# Editing a minibinder against a Nostocales TPR protein

The target is a tetratricopeptide TPR_2 repeat protein from Nostocales.

Target sequence: MEHFPDIERGCQVSEQGTKLQPQLADTWLRHSQVLILARKHREALEALKKAWELLADCGYLQSVPAAFWLGESYRVLKNAKASKRWWEVAAQGCQELRLFNPAMADYWLGRVDVSLGG

Starting binder sequence: SSIREYQSRYGQKAISNPEKLSEYIEKLKELLEELKEEEKNASPEEKKELKKEIKEAKDMIKVTEDYKKNGKAGFMEKKKKKRKKILKETQ

Predicted structure:
Amino acid sequence: MEHFPDIERGCQVSEQGTKLQPQLADTWLRHSQVLILARKHREALEALKKAWELLADCGYLQSVPAAFWLGESYRVLKNAKASKRWWEVAAQGCQELRLFNPAMADYWLGRVDVSLGG
Amino acid sequence: SSIREYQSRYGQKAISNPEKLSEYIEKLKELLEELKEEEKNASPEEKKELKKEIKEAKDMIKVTEDYKKNGKAGFMEKKKKKRKKILKETQ
């Protein structure tokens, strides 16, 4: 008896989202999260770079999740320098976000602090 | 931290009201000086945590002064340029 992995269908669905609305950073962020669960870390990295590009071009202060997951993806791919750089970008973004949404800034800075070793 | 708690309580009110923004920045600077004084006599374990709080306070002051100087629109544009520079730097 053969079973299709639910995660492979998840990747196909999230990829469809990026094709239907390629200009929305959220579709790329969502796709990256499914790809991470599928352990497709190089593909997740590319989806995250696209999400960052879209967020940066819009002047969106809440690009912190994208930077956080870029740090995590580089960590898994064994690029410690890029990983630390992106987590530092996320931390700086948290301080900027704090002006407008302190609760979200506290949440993501907590995540970043754990990743940077406290 | 006391800095995060103060910012969480007063920061949004401050950025909405120019009169309160200057007062808010001065309070952050007072808290920073209190942290620095506390650090002078702290144990090694306490100094580690205090250095993190001091760095956080300095960053909050810098960001808030940047906002005051440039206004909301200028602040947003400066941060947009920064994010684009980071993207180009990592390609």

All structures and binding outcomes here came from a model, and none was measured.

## Step 1: E39Y

Binder E39, in helix 2, had no lasting contact with the target. Relative to the starting design, which served as the first baseline, E39Y did not alter the predicted association. The tyrosine made no stable contact either, so its aromatic ring probably had nothing to offer the interface. The edit was dropped.

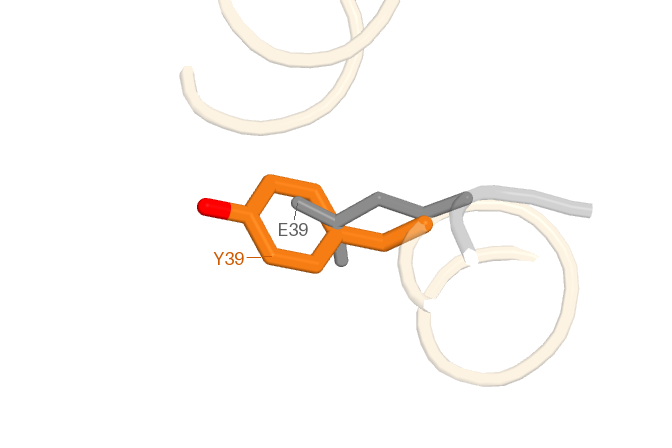
E39Y has no target residue near enough to draw; in the close-ups, old side chains are gray, new ones orange and target residues blue. The close-ups each come from a single predicted structure, whose polar contacts are dashed; the text counts only contacts that most of the models share.

## Step 2: S8I

Binder S8, in helix 1, grazed target P102 and D106. With S8I, predicted binding was flat against the baseline. The isoleucine found no regular partner. Elsewhere, binder M60 gained contact with target L99, while binder Q12 lost its hydrogen bond to the backbone of target F100. A greasy side chain apparently had little to gain near an aspartate, and S8 stayed.

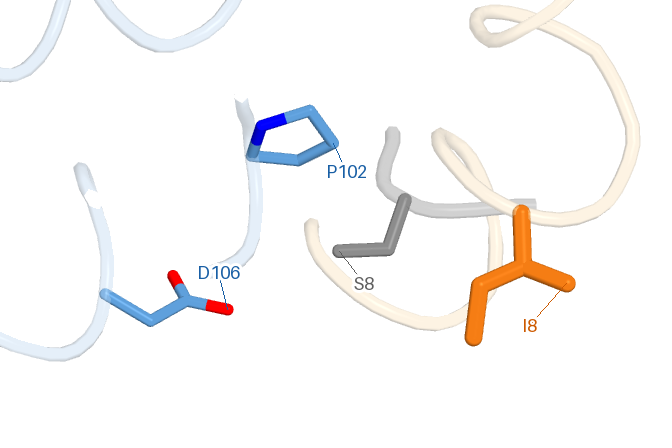
S8I is shown with target P102 and D106.

## Step 3: P44G and L87P

Binder P44, in helix 3, made no sustained target contact, while L87, in helix 4, rested against target W52 and E53. The variant carrying P44G and L87P was predicted to perform far worse than the baseline. The model could not place it on the target with confidence.

L87P is the natural suspect: proline lacks the backbone NH that a helix needs, and it replaced a leucine lying against tryptophan. However, glycine also makes a backbone more flexible, and neither edit was tried alone. Both were discarded.

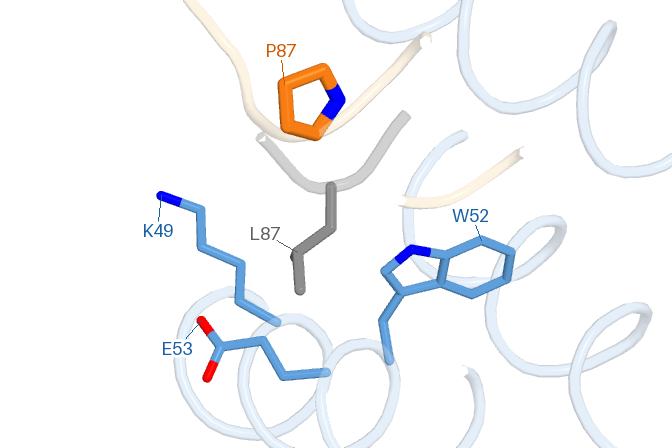
L87P is shown with target K49, W52 and E53.

## Step 4: Q12S

Binder Q12, in helix 1, hydrogen-bonded to the backbone of target F100. The Q12S variant's predicted engagement with the target remained steady. The shorter serine only brushed target L99 and P102, and binder M60 picked up contact with target L99. The glutamine's hydrogen bond therefore seemed dispensable or easily offset. The baseline kept Q12.

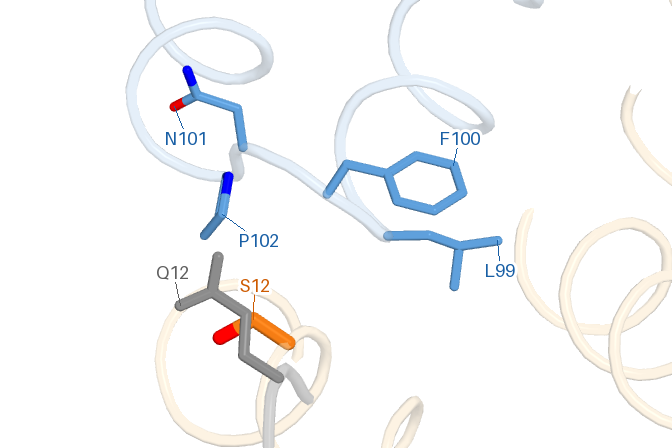
Q12S is shown with target L99, F100, N101 and P102.

## Step 5: Y10N and M60Q

Binder Y10, in helix 1, had no consistent target contact, and M60, in helix 3, lay against target R98. Together, Y10N and M60Q strengthened the predicted association relative to the baseline.

Binder N10 also stayed clear of the target. Binder Q60 kept the packing against target R98 and formed hydrogen bonds with target Q95, including its backbone, while binder Q7 lost its bond to the target R98 backbone. An amide can donate and accept hydrogen bonds, which plausibly suited this polar patch, but the gain cannot be assigned to either edit alone. Both entered the baseline.

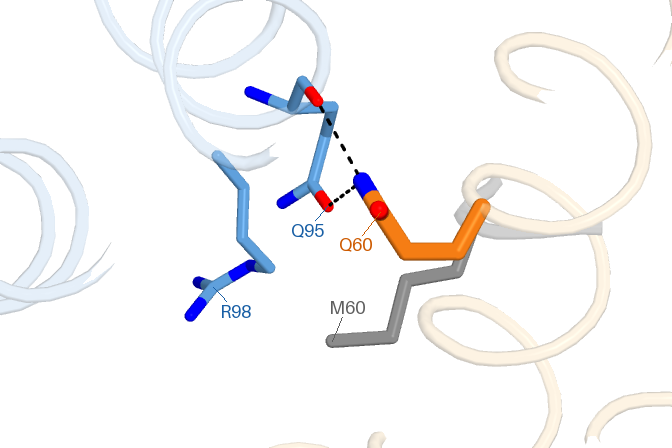
M60Q is shown with target Q95 and R98.

## Step 6: D59S

Binder D59, in helix 3, leaned on target Q95. D59S left predicted binding level with the baseline. The serine made only a glancing contact with that glutamine, suggesting that neither the aspartate's charge nor its packing contributed much. D59 was retained.

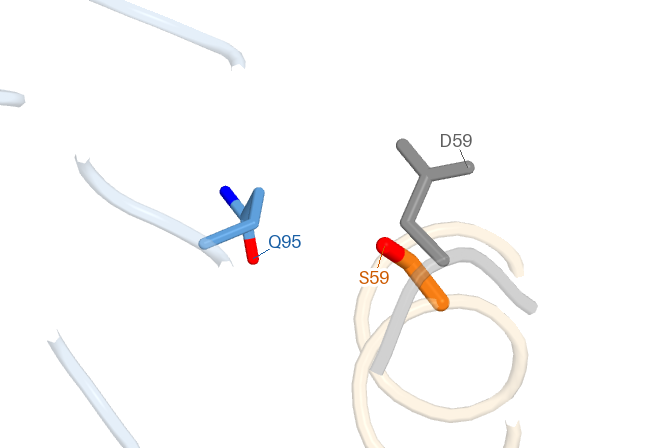
D59S is shown with target Q95.

## Step 7: K80M and K82L

In binder helix 4, K80 sat against target D57, and K82 lightly touched target Q92 and E96. The K80M and K82L variant performed far worse than the baseline in the prediction.

Binder M80 merely skimmed target A56 and D57, L82 had no stable contact, and the pose shifted. Binder Q7 left target R98 for F100, binder Q12 met target C58 and G59, and binder Q60 lost its bond to the target Q95 backbone. Removing positive charges beside acidic target residues may have loosened the binder's placement, although the share of each lysine is unknown. Neither edit was kept.

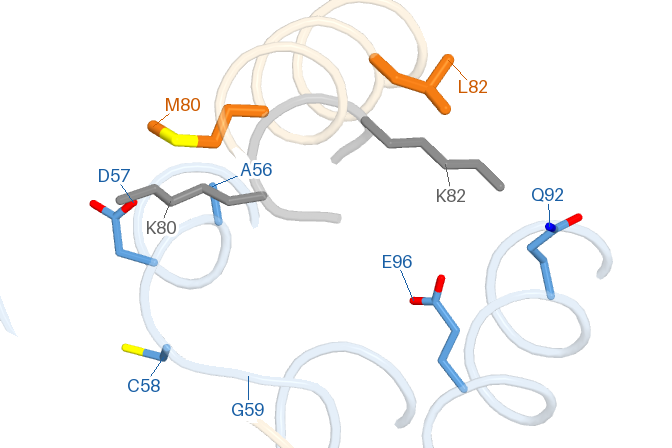
K80M and K82L are shown with target A56, D57, C58, G59, Q92 and E96.

## Step 8: K69E

Binder K69, in helix 3, had no persistent partner on the target. The K69E variant's modelled engagement held steady against the baseline. The glutamate had no partner either, so this charge reversal was probably too far from the target to matter. K69 stayed.

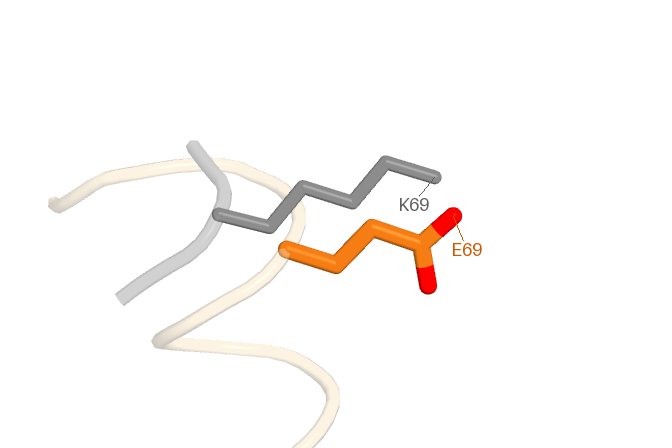
K69E is shown with no target residue close enough to draw.

## Step 9: Q7M

Binder Q7, in helix 1, rested against target R98. Relative to the baseline, Q7M strengthened the predicted association.

The methionine lay against the same arginine. Nearby, binder S8 gained a hydrogen bond to target D106, binder Q12 settled against target F100 and P102, and binder R4 no longer had its charge close to target R98. Binder Q60 lost its bonds to target Q95, so those were evidently not required for an improvement. Arginine has a nonpolar stem beneath its charged tip, and a flexible methionine may have covered that stem better, helping to seat helix 1. Q7M joined the baseline.

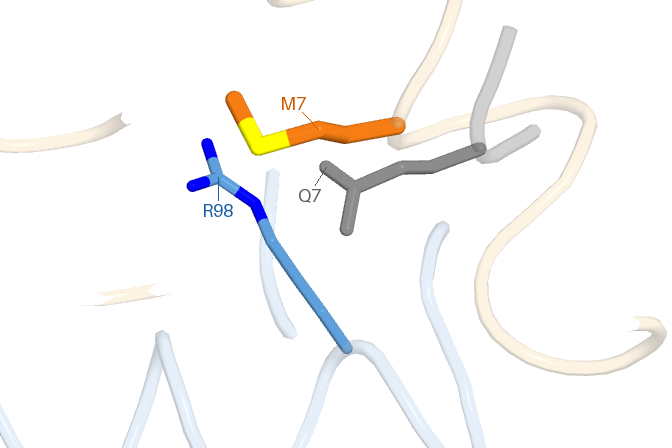
Q7M is shown with target R98.

## Step 10: Q60E

Binder Q60 now packed against target R98. With Q60E, predicted binding was down against the baseline. The glutamate still touched the arginine but formed no salt bridge, and binder R4 again came close to that like charge. Perhaps a carboxylate paid more to shed water than it recovered here, a cost that neutral methionine and glutamine would largely avoid. Q60 was kept.

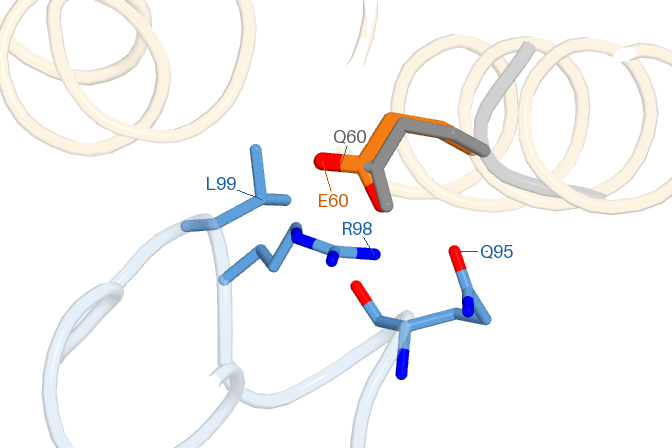
Q60E is shown with target Q95, R98 and L99.

## Step 11: M76F

Binder M76, in helix 4, nestled against target Y60 and F100. The M76F variant was predicted to perform on par with the baseline. The phenylalanine touched the same residues, suggesting that either hydrophobic side chain could serve. Binder R4 gained packing with target L109 and a salt bridge to D113, but also approached the positive target R98. M76 remained.

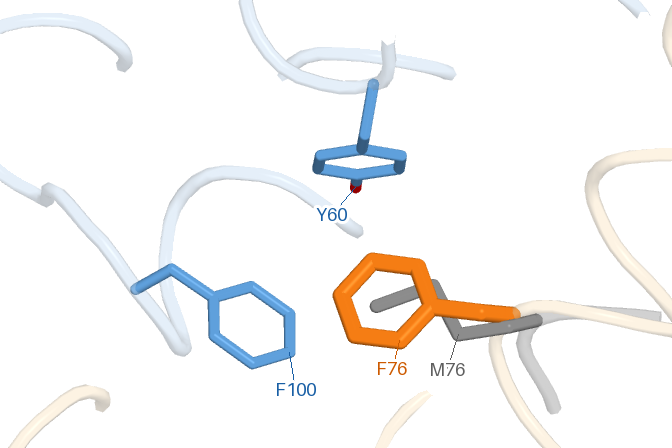
M76F is shown with target Y60 and F100.

## Step 12: G11A

Binder G11, in helix 1, was only faintly in touch with target R98 and L99. The G11A variant's predicted engagement intensified relative to the baseline.

The new methyl group fitted against both residues. Binder R4 reached target L109 and formed a salt bridge with D113, while again sitting near R98. Binder E56 no longer lay near the like-charged target D113, and packing was lost between binder Q12 and target F100 and between binder Q60 and target R98.

The same R4 contacts had appeared with M76F without a gain, so the likelier explanation is that alanine filled a small gap. It also favors a helix more than glycine does. G11A was carried forward.

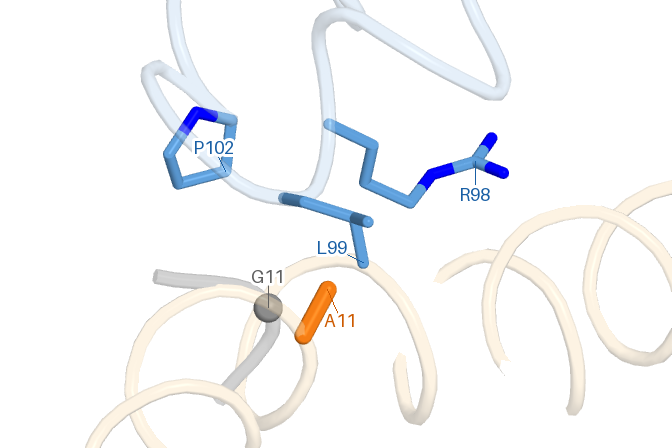
G11A is shown with target R98, L99 and P102.

## Step 13: Q91N

Binder Q91, the last residue of the chain, made no lasting target contact. Q91N did not alter the predicted association relative to the baseline. The asparagine was equally unengaged, as might be expected at a loose end. Binder D59 lost its packing with target Q95 at no apparent cost. The edit was dropped.

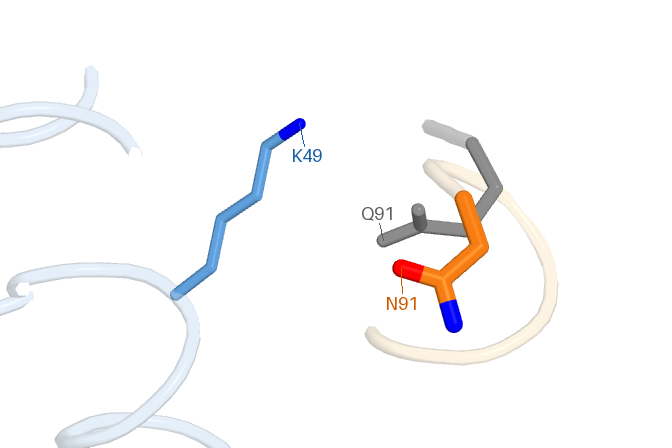
Q91N is shown with target K49.

## Step 14: E53Q

Binder E53, in helix 3, had no regular contact with the target. Computed binding for E53Q was flat against the baseline. The glutamine made no stable contact either, so the charge probably mattered little to the interface. The binder kept E53.

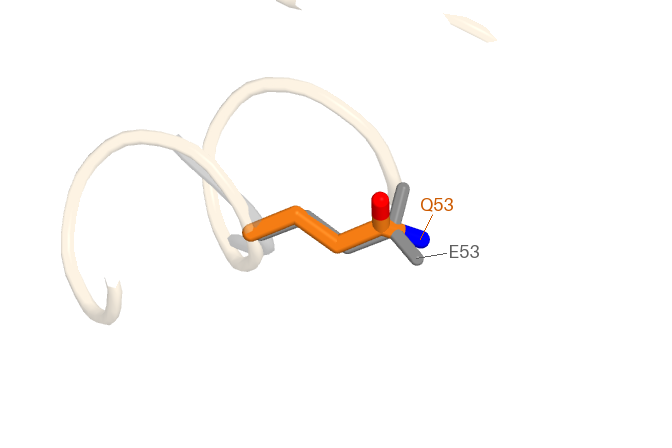
E53Q is shown with no target residue within drawing range.

## Step 15: S8N

Binder S8 was by now hydrogen-bonded to target D106. The S8N variant performed on par with the baseline in the model. The asparagine kept a bond to target D106, packed against it and added a bond to R98. Why these extra contacts brought no gain is unclear, though isoleucine had also been tolerated here. S8 stayed.

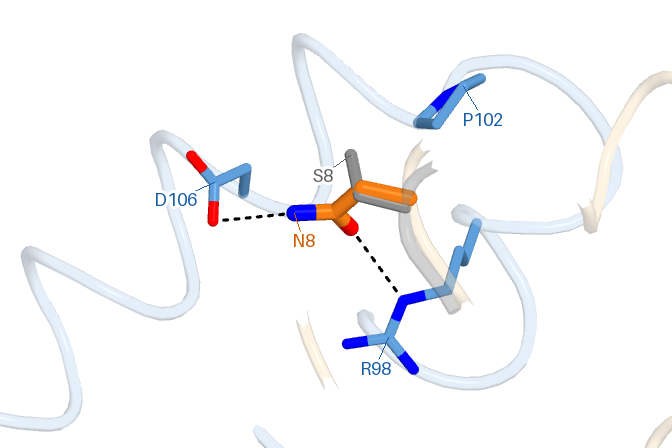
S8N is shown with target R98, P102 and D106.

## Step 16: A11E

Binder A11 fitted against target R98 and L99. The A11E variant's predicted engagement faded relative to the baseline. The glutamate still touched both residues, but without a salt bridge to the arginine. Binder Q12 gained contact with target L99, and binder Q60 packed against target Q95 and bonded to its backbone. These additions apparently could not offset placing a larger, charged group in a spot suited to a methyl. A11 was retained.

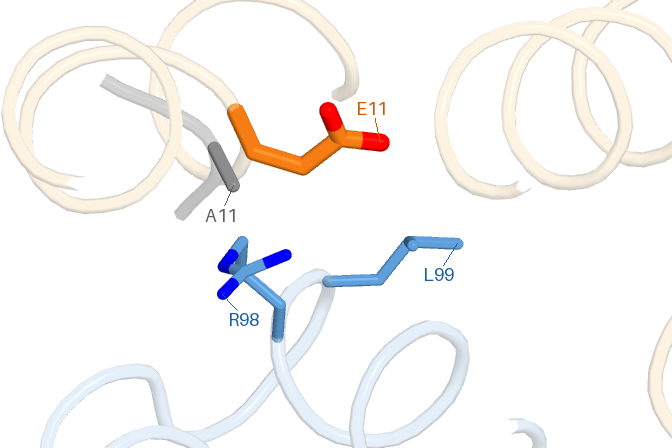
A11E is shown with target R98 and L99.

## Step 17: A11D

The baseline still had binder A11 against target R98 and L99. Relative to it, A11D greatly weakened the predicted association.

The aspartate held no stable target contact. Binder R4 lost target L109 and D113, and binder Q12 lost target P102, pointing to a looser helix 1. In helix 3, binder Q60 bonded to the target Q95 backbone and touched R98, and binder T64 met target L99. Aspartate carries its charge closer to the backbone than glutamate, offers less nonpolar surface and suits helices poorly, which may explain the larger loss. The edit was discarded.

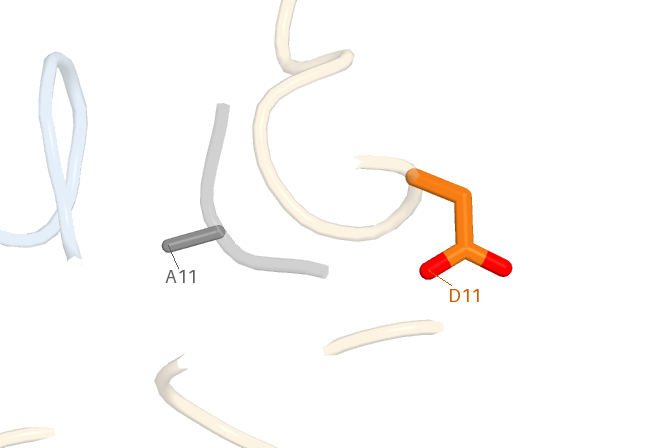
A11D is shown with the old binder laid onto the new pose and no target residue close enough to draw.

## The final design

The best design carried Q7M, Y10N, G11A and M60Q. It was predicted to bind far better than the starting design, with a confidently modelled interface.

Final binder sequence: SSIREYMSRNAQKAISNPEKLSEYIEKLKELLEELKEEEKNASPEEKKELKKEIKEAKDQIKVTEDYKKNGKAGFMEKKKKKRKKILKETQ

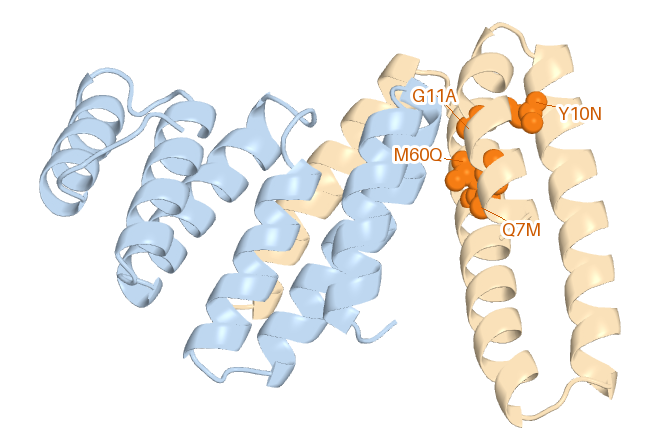
The whole final complex is shown with the target in pale blue, the binder in pale orange and side chains that differ from the start as orange spheres.

## What this target wants from a binder

The predictions favor close, uncharged packing around target R98 and L99: methionine at binder position 7 and alanine at 11. At binder position 60, they favor neutral glutamine over glutamate, although its advantage over methionine was never separated from Y10N.

The modelled interface also covers target L99 and F100 with hydrophobic binder residues I15, V63, Y67, F75 and M76, with phenylalanine tolerated at 76. Along helix 4, binder R83, I86, L87 and T90 lie against the patch formed by target W52, W86 and V89. Binder K80 and K84 meet target D57, and binder K79 and K82 meet target E96. Further salt bridges join binder R4, E56 and E89 to target D113, R98 and R85, respectively. Most of these positions were never edited, so their importance is inferred from the structure.

The predictions argue against acids at binder positions 11 and 60, despite the neighboring target arginine. On the evidence of paired edits, they also favor keeping the lysines at 80 and 82 and avoiding proline at 87. Binder positions 8, 12 and 59 tolerated the substitutions tried, as did 39, 53, 69 and 91, which made no lasting contact with the target.